The target is a DUF6894 domain-containing protein from Mesorhizobium.

Target sequence: MLRFHFDLAYGGDVYHDAMGTALPDVKKAKDRAFEIVSKLVEKKCQDIACTVRDANGKRLMQITVDGDQTQIGTLPNRAR

Starting nanobody, numbered sequentially along the chain: QVQLVESGGGVVQPGRSLRLSCAASGSLSNILIMGWYRQAPGKQRELVASIKVIIKKKNYADSVKGRFTISRDNSKNTMYLQMNSLKPEDTAVYYCYALKYITSDGDDDGPYDYWGQGTQVTVSS

Modelled complex:
Amino acid sequence: MLRFHFDLAYGGDVYHDAMGTALPDVKKAKDRAFEIVSKLVEKKCQDIACTVRDANGKRLMQITVDGDQTQIGTLPNRAR
Amino acid sequence: QVQLVESGGGVVQPGRSLRLSCAASGSLSNILIMGWYRQAPGKQRELVASIKVIIKKKNYADSVKGRFTISRDNSKNTMYLQMNSLKPEDTAVYYCYALKYITSDGDDDGPYDYWGQGTQVTVSS
């Protein structure tokens, strides 16, 4: 089991996931991001972003929904 | 793997209706788009109708707007195309289509296209 964090942005607000979720692997974490985004769309949230991070803070995937556009990417780690 | 199987094609007179069905099976997680394409003899395959599954946004070709309706029944993993007021110009093989995002542990994620076998629709007097 590995720990993953699902940071959310919607409606102009940002929600940092400090606690995270234990999941078996990276593939499961990425699949969870699709589920989370789908639920936010069902709640009619706007300008959605869901970012999957591992326990070290590496960004593994980001799903964004902006109007009619959905974008999915695996983002490399960046120096901050 | 996604398998798509179309049904409901046939021969009808102009002005009549048909309903196409597309049964989806296999691994159905993370479908981004489902839709219908058609190809008439001597022409390129063209989009007829689609659903962006996450946002539930439907899109239609101009030539079918107001006559065709795309829908899904998630409980049966089935997509439909209701085709009303059929015209001879609608004569084509109709293909079910899905775009699925395949996730992985690495960097080789990506979308993949899946196609059905096609079902013939013929509109003639």

Every structure and outcome here comes from a model's prediction, not from an experiment.

## Trial 1

By the model's reckoning, p.Ile55Thr + p.Asp107Glu is a far weaker binder than the incumbent, our starting design. The binder's Ile55, in CDR2, rests against Asp68 in a target loop, while Asp107, in CDR3, only grazes target Thr74. The variant has no reliable pose, so we have no new contacts to inspect, and the old ones hardly explain so large a drop.

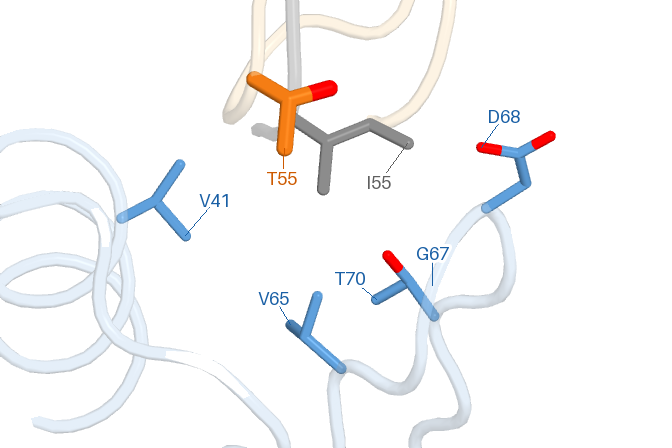
Here is p.Ile55Thr overlaid on the incumbent's pose, with the old side chain gray, the new one orange, and target residues including Val65 and Asp68 blue. Here and below, any dashes link polar atoms that lie close in one sampled model; the discussion ignores those that don't recur across predictions.

## Trial 2

Versus the incumbent, p.Tyr101Gly + p.Ser104His + p.Asp107Asn + p.Asp109Glu is predicted to bind far worse. All are CDR3 changes. Tyr101 lies against the target's Phe34, Met61 and Ile72, a hydrophobic patch spanning helix and strands. Ser104 makes a backbone hydrogen bond to target Lys30, and Asp109 forms a salt bridge with that lysine. Glycine removes the aromatic ring altogether, a plausible reason the model cannot place this variant, though the other changes may contribute.

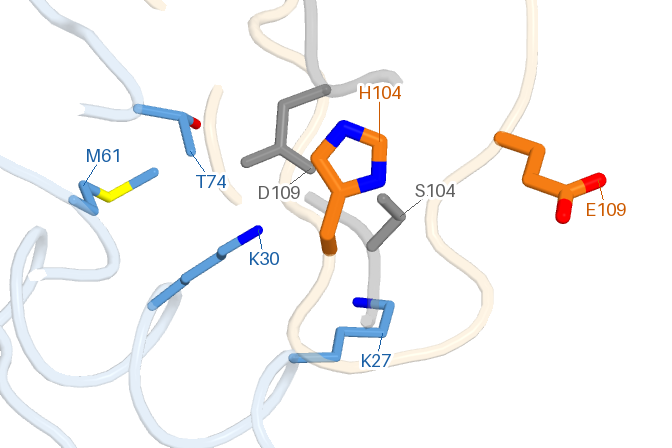
The changes p.Ser104His + p.Asp109Glu are overlaid on the incumbent's pose near target Lys27 and Lys30.

## Trial 3

The prediction for p.Ile54Val + p.Ile55Leu reads: a much worse binder. In CDR2, Ile54 sits against the target's Phe34, and Ile55 against its Asp68. Valine is a carbon shorter, and leucine moves the branch point. Both stay hydrophobic, yet no dependable pose emerges, which suggests that shape matters in this stretch.

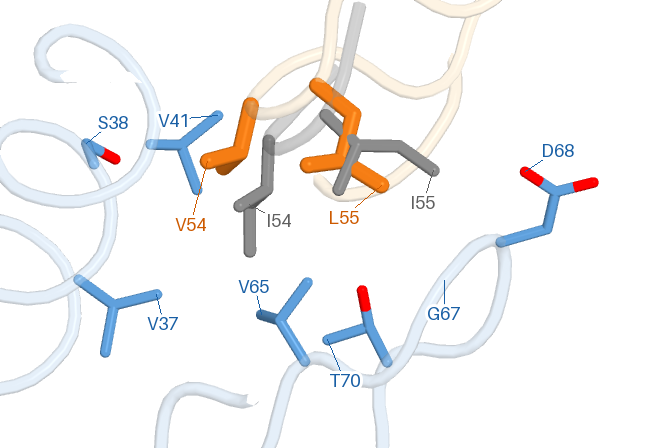
We see p.Ile54Val + p.Ile55Leu on the incumbent's pose, with target Val37, Val41 and Asp68.

## Trial 4

Computationally, the binder carrying p.Leu32Ile + p.Tyr101Phe compares very unfavorably with the incumbent. Leu32, in CDR1, shares the target's Ile72 with the binder's Tyr101. One change rebranches a side chain, and the other removes a hydroxyl. Disturbing both partners of Ile72 may be what leaves the pose uncertain, but we cannot separate their effects.

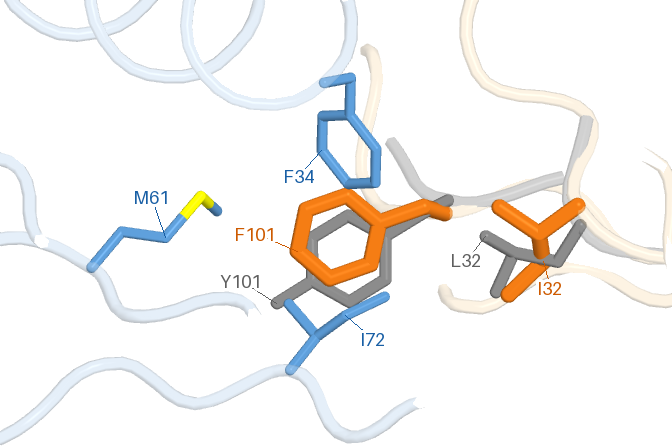
This overlay on the incumbent's pose shows p.Leu32Ile + p.Tyr101Phe with target Phe34, Met61 and Ile72.

## Trial 5

Here's the story with p.Ile54Leu + p.Tyr101Ser: it is expected to bind far worse. Both original residues touch the target's Phe34. Serine is too small and polar to cover a hydrophobic patch as tyrosine does, and leucine reshapes the neighboring contact. Either could be why the model finds no convincing arrangement.

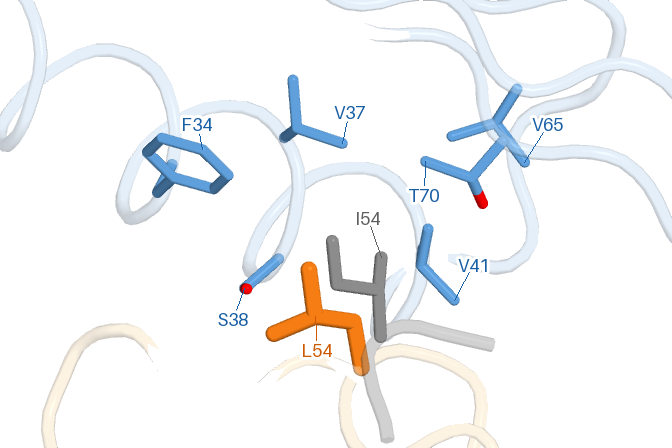
The change p.Ile54Leu is laid onto the incumbent's pose beside target Phe34, Val37 and Val41.

## Trial 6

By the model's reckoning, p.Ile54Tyr + p.Asp105Trp + p.Asp107Ser + p.Asp109Glu is much weaker than the incumbent. The binder's Asp105 hydrogen-bonds to the backbone of target Lys27, but sits near the like-charged Asp25. Tryptophan removes that repulsion at the price of considerable bulk. Tyrosine also enlarges position 54, and glutamate lengthens the partner of target Lys30. Crowding is a reasonable guess, with no trustworthy pose to check it against.

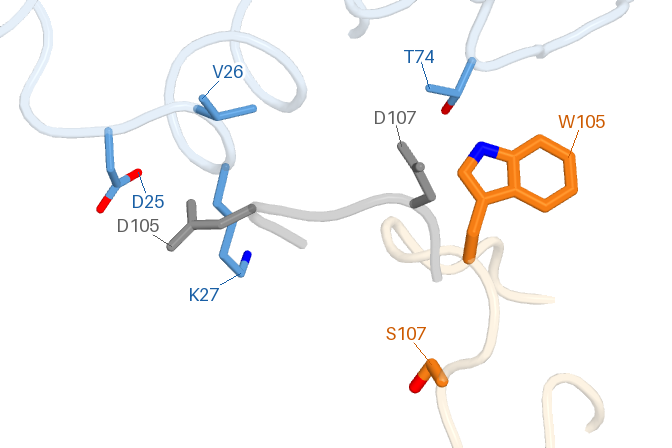
Here p.Asp105Trp + p.Asp107Ser appears on the incumbent's pose with target Asp25, Lys27 and Thr74.

## Trial 7

Versus the incumbent, p.Asn30Tyr + p.Lys52Arg + p.Ile54Tyr + p.Lys57His binds far worse in the model. Asn30, in CDR1, hydrogen-bonds to target Asp31 and leans on Phe34. In CDR2, Lys52 bonds to the backbone of target Asp68, and Lys57 makes a salt bridge with its side chain. Histidine is mostly uncharged, and the tyrosines may crowd Phe34. The pose becomes unreliable, and we can single out no one change.

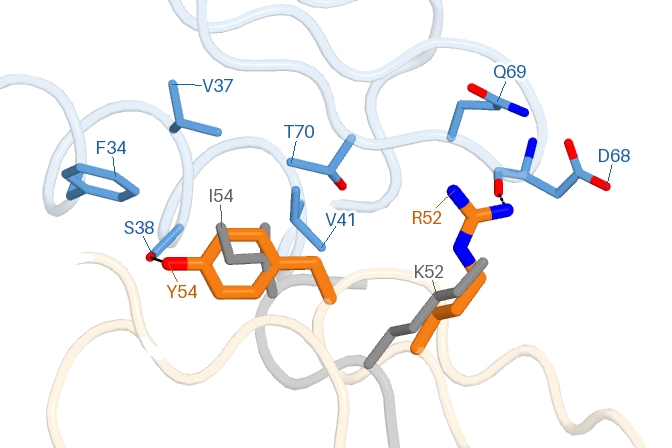
This view shows p.Lys52Arg + p.Ile54Tyr with target Phe34, Asp68 and Thr70.

## Trial 8

The prediction for p.Lys58Ile + p.Pro111Glu reads: a better binder. Neither position 58, in CDR2, nor position 111, in CDR3, touches the target consistently before or after, so the contacts do not explain the gain. Replacing a proline frees the backbone, which might help CDR3 settle, but that is conjecture. This variant becomes the incumbent.

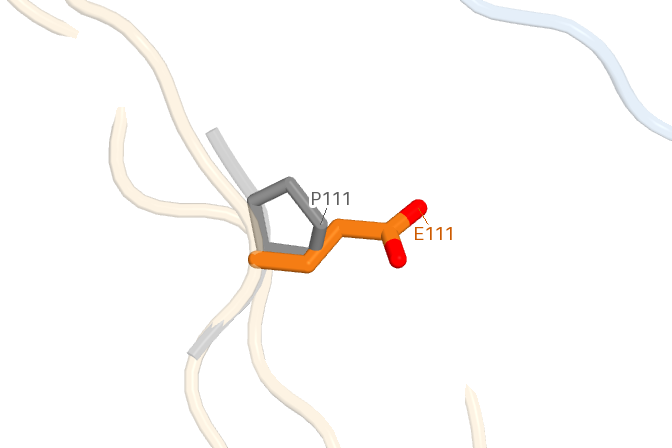
The change p.Pro111Glu is shown, with no target residue near enough to draw.

## Trial 9

Computationally, p.Ser29Asn + p.Ile31Leu compares favorably with the incumbent. Both positions are in CDR1, and neither had a lasting contact. Now Asn29 just brushes the target's Asp31, while the binder's Leu31 still has no regular partner. Elsewhere, the binder's Asp105 comes to rest against target Asp25. These modest differences may reflect a small adjustment in fit. We carry both changes forward.

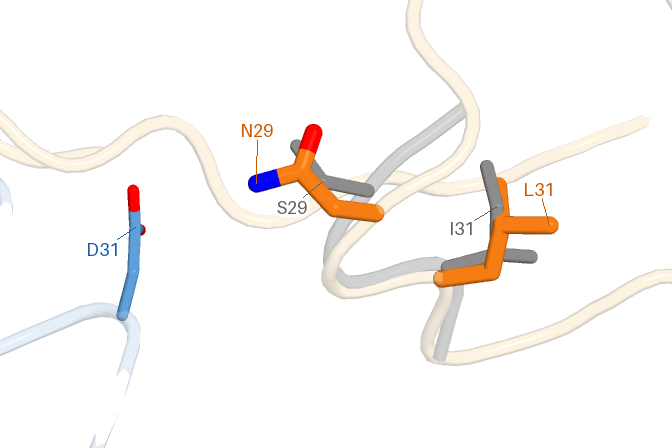
We see p.Ser29Asn + p.Ile31Leu alongside target Asp31.

## Trial 10

Here's how p.Lys57Arg + p.Thr103Ser turns out: it is predicted to bind worse. Arginine preserves the packing and salt bridge with target Asp68. Thr103, in CDR3, hydrogen-bonds to Lys27 and Asp31 on the target helix and packs against Lys30 and Asp31. Serine keeps the Asp31 bond and the Lys30 contact, but loses the rest.

Elsewhere, the binder's Ile55 gains contact with target Val65, and Asp105 stops packing against target Asp25. Threonine's methyl group plausibly fills space and orients the hydroxyl, although arginine may share responsibility. The incumbent stays.

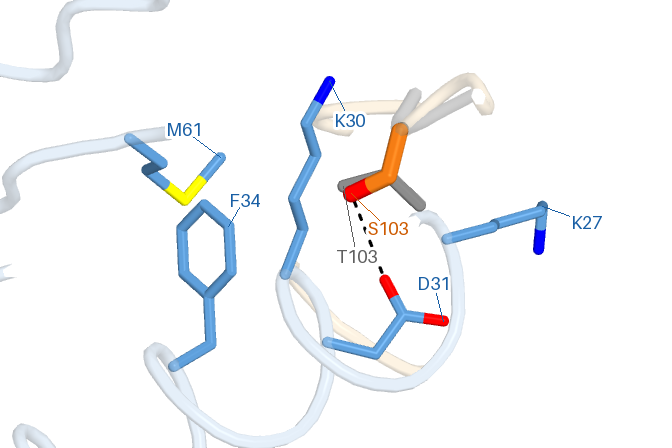
The change p.Thr103Ser is shown with target Lys27, Lys30 and Asp31.

## Trial 11

By the model's reckoning, p.Ile54Glu + p.Asp107Thr is a far weaker binder than the incumbent, with no well-defined pose. The binder's Asp107 has no stable contact to lose by now. Suspicion therefore falls on position 54, where glutamate replaces a hydrophobic partner of target Phe34 with a charge that is costly to bury.

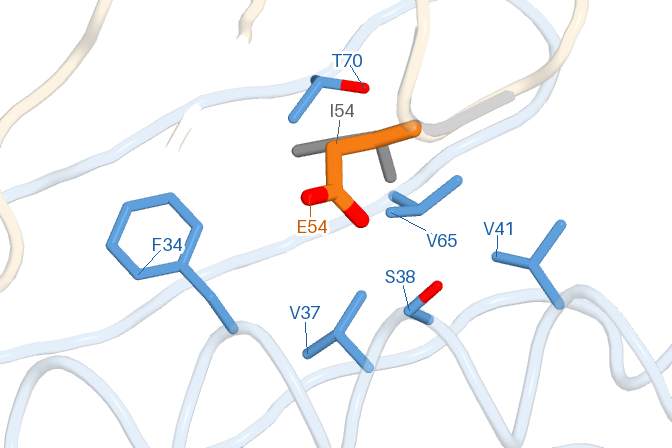
This overlay places p.Ile54Glu on the incumbent's pose near target Phe34, Val37 and Val41.

## Trial 12

Versus the incumbent, p.Asn29Ser + p.Ile55Thr + p.Ser104Thr + p.Asp105Pro is expected to bind worse. The binder's Thr55 still meets target Asp68, and Thr104 keeps the backbone bond to target Lys30. Reverting position 29 gives up its faint contact with target Asp31.

The larger difference is at 105. In the incumbent, aspartate packs against target Asp25 and hydrogen-bonds to the backbone of Val26 and Lys27. Proline has no polar side chain and merely skims those last two residues. The lost bonds are the likeliest cost.

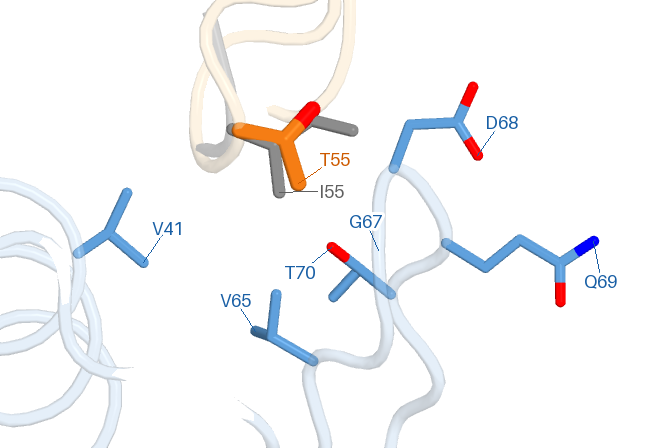
Here is p.Ile55Thr among target Val65, Asp68 and Thr70.

## Trial 13

The prediction for p.Asn30Asp + p.Ser104Val reads: a much worse binder. The binder's Asn30 can donate a hydrogen bond to target Asp31, whereas aspartate would confront it with another negative charge. Valine adds a hydrophobic branch where the binder's backbone bonds to target Lys30. Repulsion is an appealing explanation, but the pose is too uncertain to confirm it.

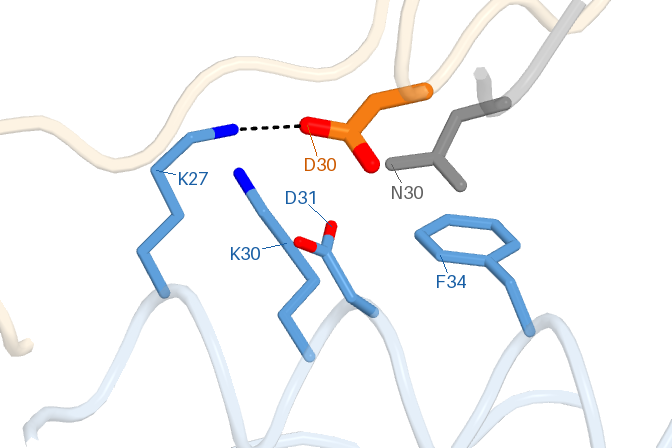
The change p.Asn30Asp appears with target Lys30, Asp31 and Phe34.

## Trial 14

Computationally, p.Ile54Glu + p.Asp105Glu compares very poorly with the incumbent and yields no credible pose. Again we have a charge where the binder meets target Phe34. At 105, glutamate retains the negative charge near target Asp25, and its extra length may misalign the bonds to the Val26 and Lys27 backbone.

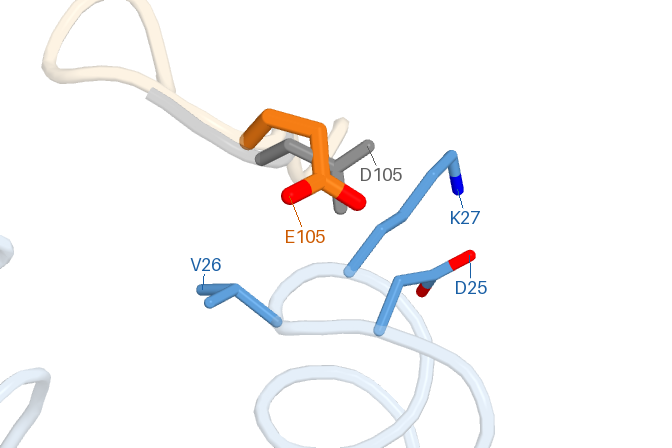
We see p.Asp105Glu next to target Asp25, Val26 and Lys27.

## Trial 15

Here's the story with p.Thr103Ser + p.Asp109Thr: predicted binding is far worse, and the model cannot settle on a pose. Serine at 103 has already accompanied a loss of contacts with the target helix. Threonine at 109 also removes the charge that pairs with target Lys30. The steeper fall than in trial 10 suggests that this salt bridge matters.

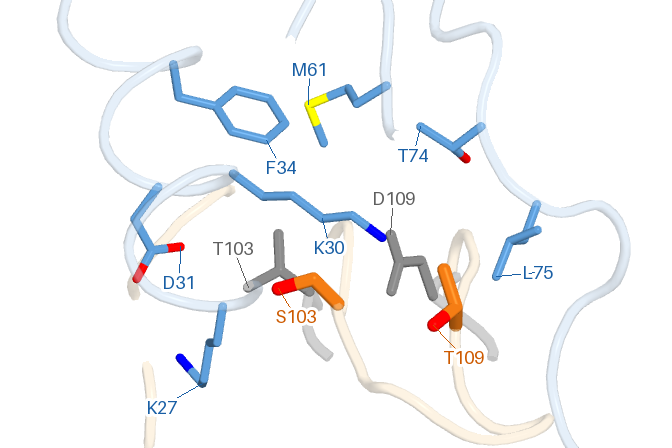
This view shows p.Thr103Ser + p.Asp109Thr with target Lys27, Lys30 and Asp31.

## Trial 16

By the model's reckoning, p.Ile55Thr + p.Leu99Lys + p.Asp105Asn + p.Asp107Glu is a stronger binder than the incumbent. Asn105 keeps the packing on target Asp25 and the bonds to the Val26 and Lys27 backbone, while shedding the repelling charge. That is the clearest chemical explanation, though no variant isolates it. Thr55 maintains contact with target Asp68, and CDR3 positions 99 and 107 have no persistent contact before or after.

Notice that both changes from trial 1 are here, so their effect evidently depends on the surrounding sequence. All four changes enter the incumbent.

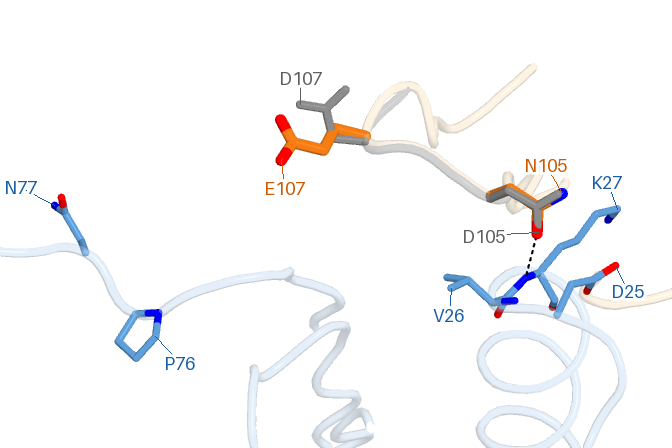
The changes p.Asp105Asn + p.Asp107Glu appear with target Asp25, Val26, Lys27 and Pro76.

## Trial 17

Versus the incumbent, p.Asn30Tyr + p.Asn105Phe is modelled as binding far worse, without a secure pose. Each change swaps a compact amide for an aromatic ring. Tyrosine probably cannot reproduce Asn30's bond to target Asp31, and phenylalanine offers no side-chain hydrogen bond to the target backbone at Val26 and Lys27.

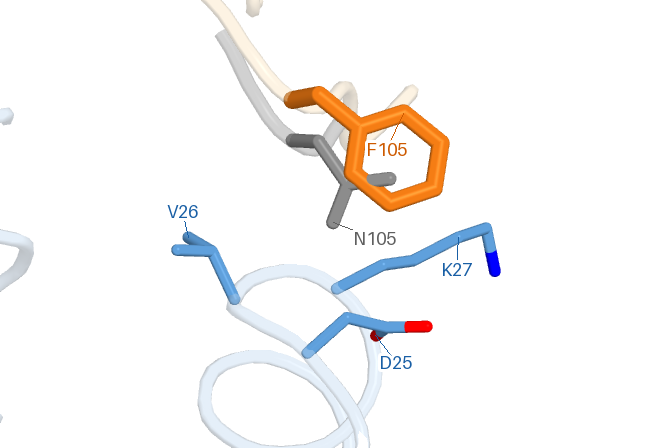
Here is p.Asn105Phe beside target Asp25, Val26 and Lys27.

## Trial 18

The prediction for p.Ile54Ala + p.Ser104Val reads: a much worse binder, with no dependable pose. Alanine removes most of the side chain that meets target Phe34, while valine may disturb the loop that bonds to target Lys30. Each position has also been altered in earlier large losses, so either could be responsible.

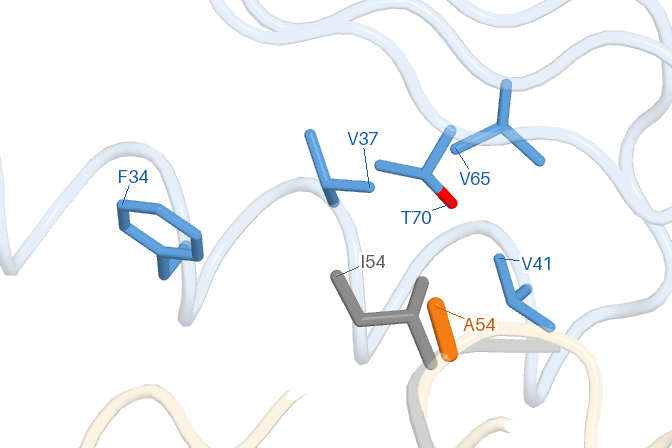
The change p.Ile54Ala is overlaid on the incumbent's pose with target Phe34, Val37 and Val41.

## What this target wants

The best design overall comes from trial 16. It has a confidently modelled interface and is predicted to bind far better than the start, carrying p.Ser29Asn + p.Ile31Leu + p.Ile55Thr + p.Lys58Ile + p.Leu99Lys + p.Asp105Asn + p.Asp107Glu + p.Pro111Glu.

Final sequence: QVQLVESGGGVVQPGRSLRLSCAASGSLNNLLIMGWYRQAPGKQRELVASIKVITKKINYADSVKGRFTISRDNSKNTMYLQMNSLKPEDTAVYYCYAKKYITSNGEDDGEYDYWGQGTQVTVSS

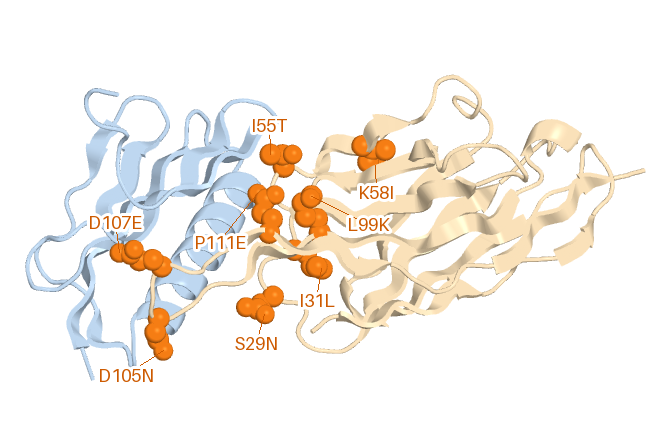
The whole final complex shows the target in pale blue and the binder in pale orange, with side chains that differ from the start as orange spheres.

The predictions favor covering the target's Phe34, Met61 and Ile72 with the binder's aromatic Tyr101, flanked by hydrophobic Leu32 and Ile54. Every variant replacing one of these fares far worse, although always alongside other changes.

Along the target helix, they favor compact polar side chains: the binder's Asn30 and Thr103 for Asp31, and Asp109 for Lys30, which also takes backbone bonds from the binder's Ser104 and Gly106. At 105, they favor a neutral hydrogen-bonding residue, asparagine, beside the target's acidic Asp25.

At target Asp68, the favored design has Lys52 bonding to the backbone, with Thr55 and Lys57 packed alongside, though Lys57's original salt bridge no longer appears.

The predictions argue against charge or altered shape at binder position 54, aromatic rings at 30 or 105, proline at 105, trimming Thr103, and acids facing the target's aspartates. They favor preserving the central contacts while varying the positions around them.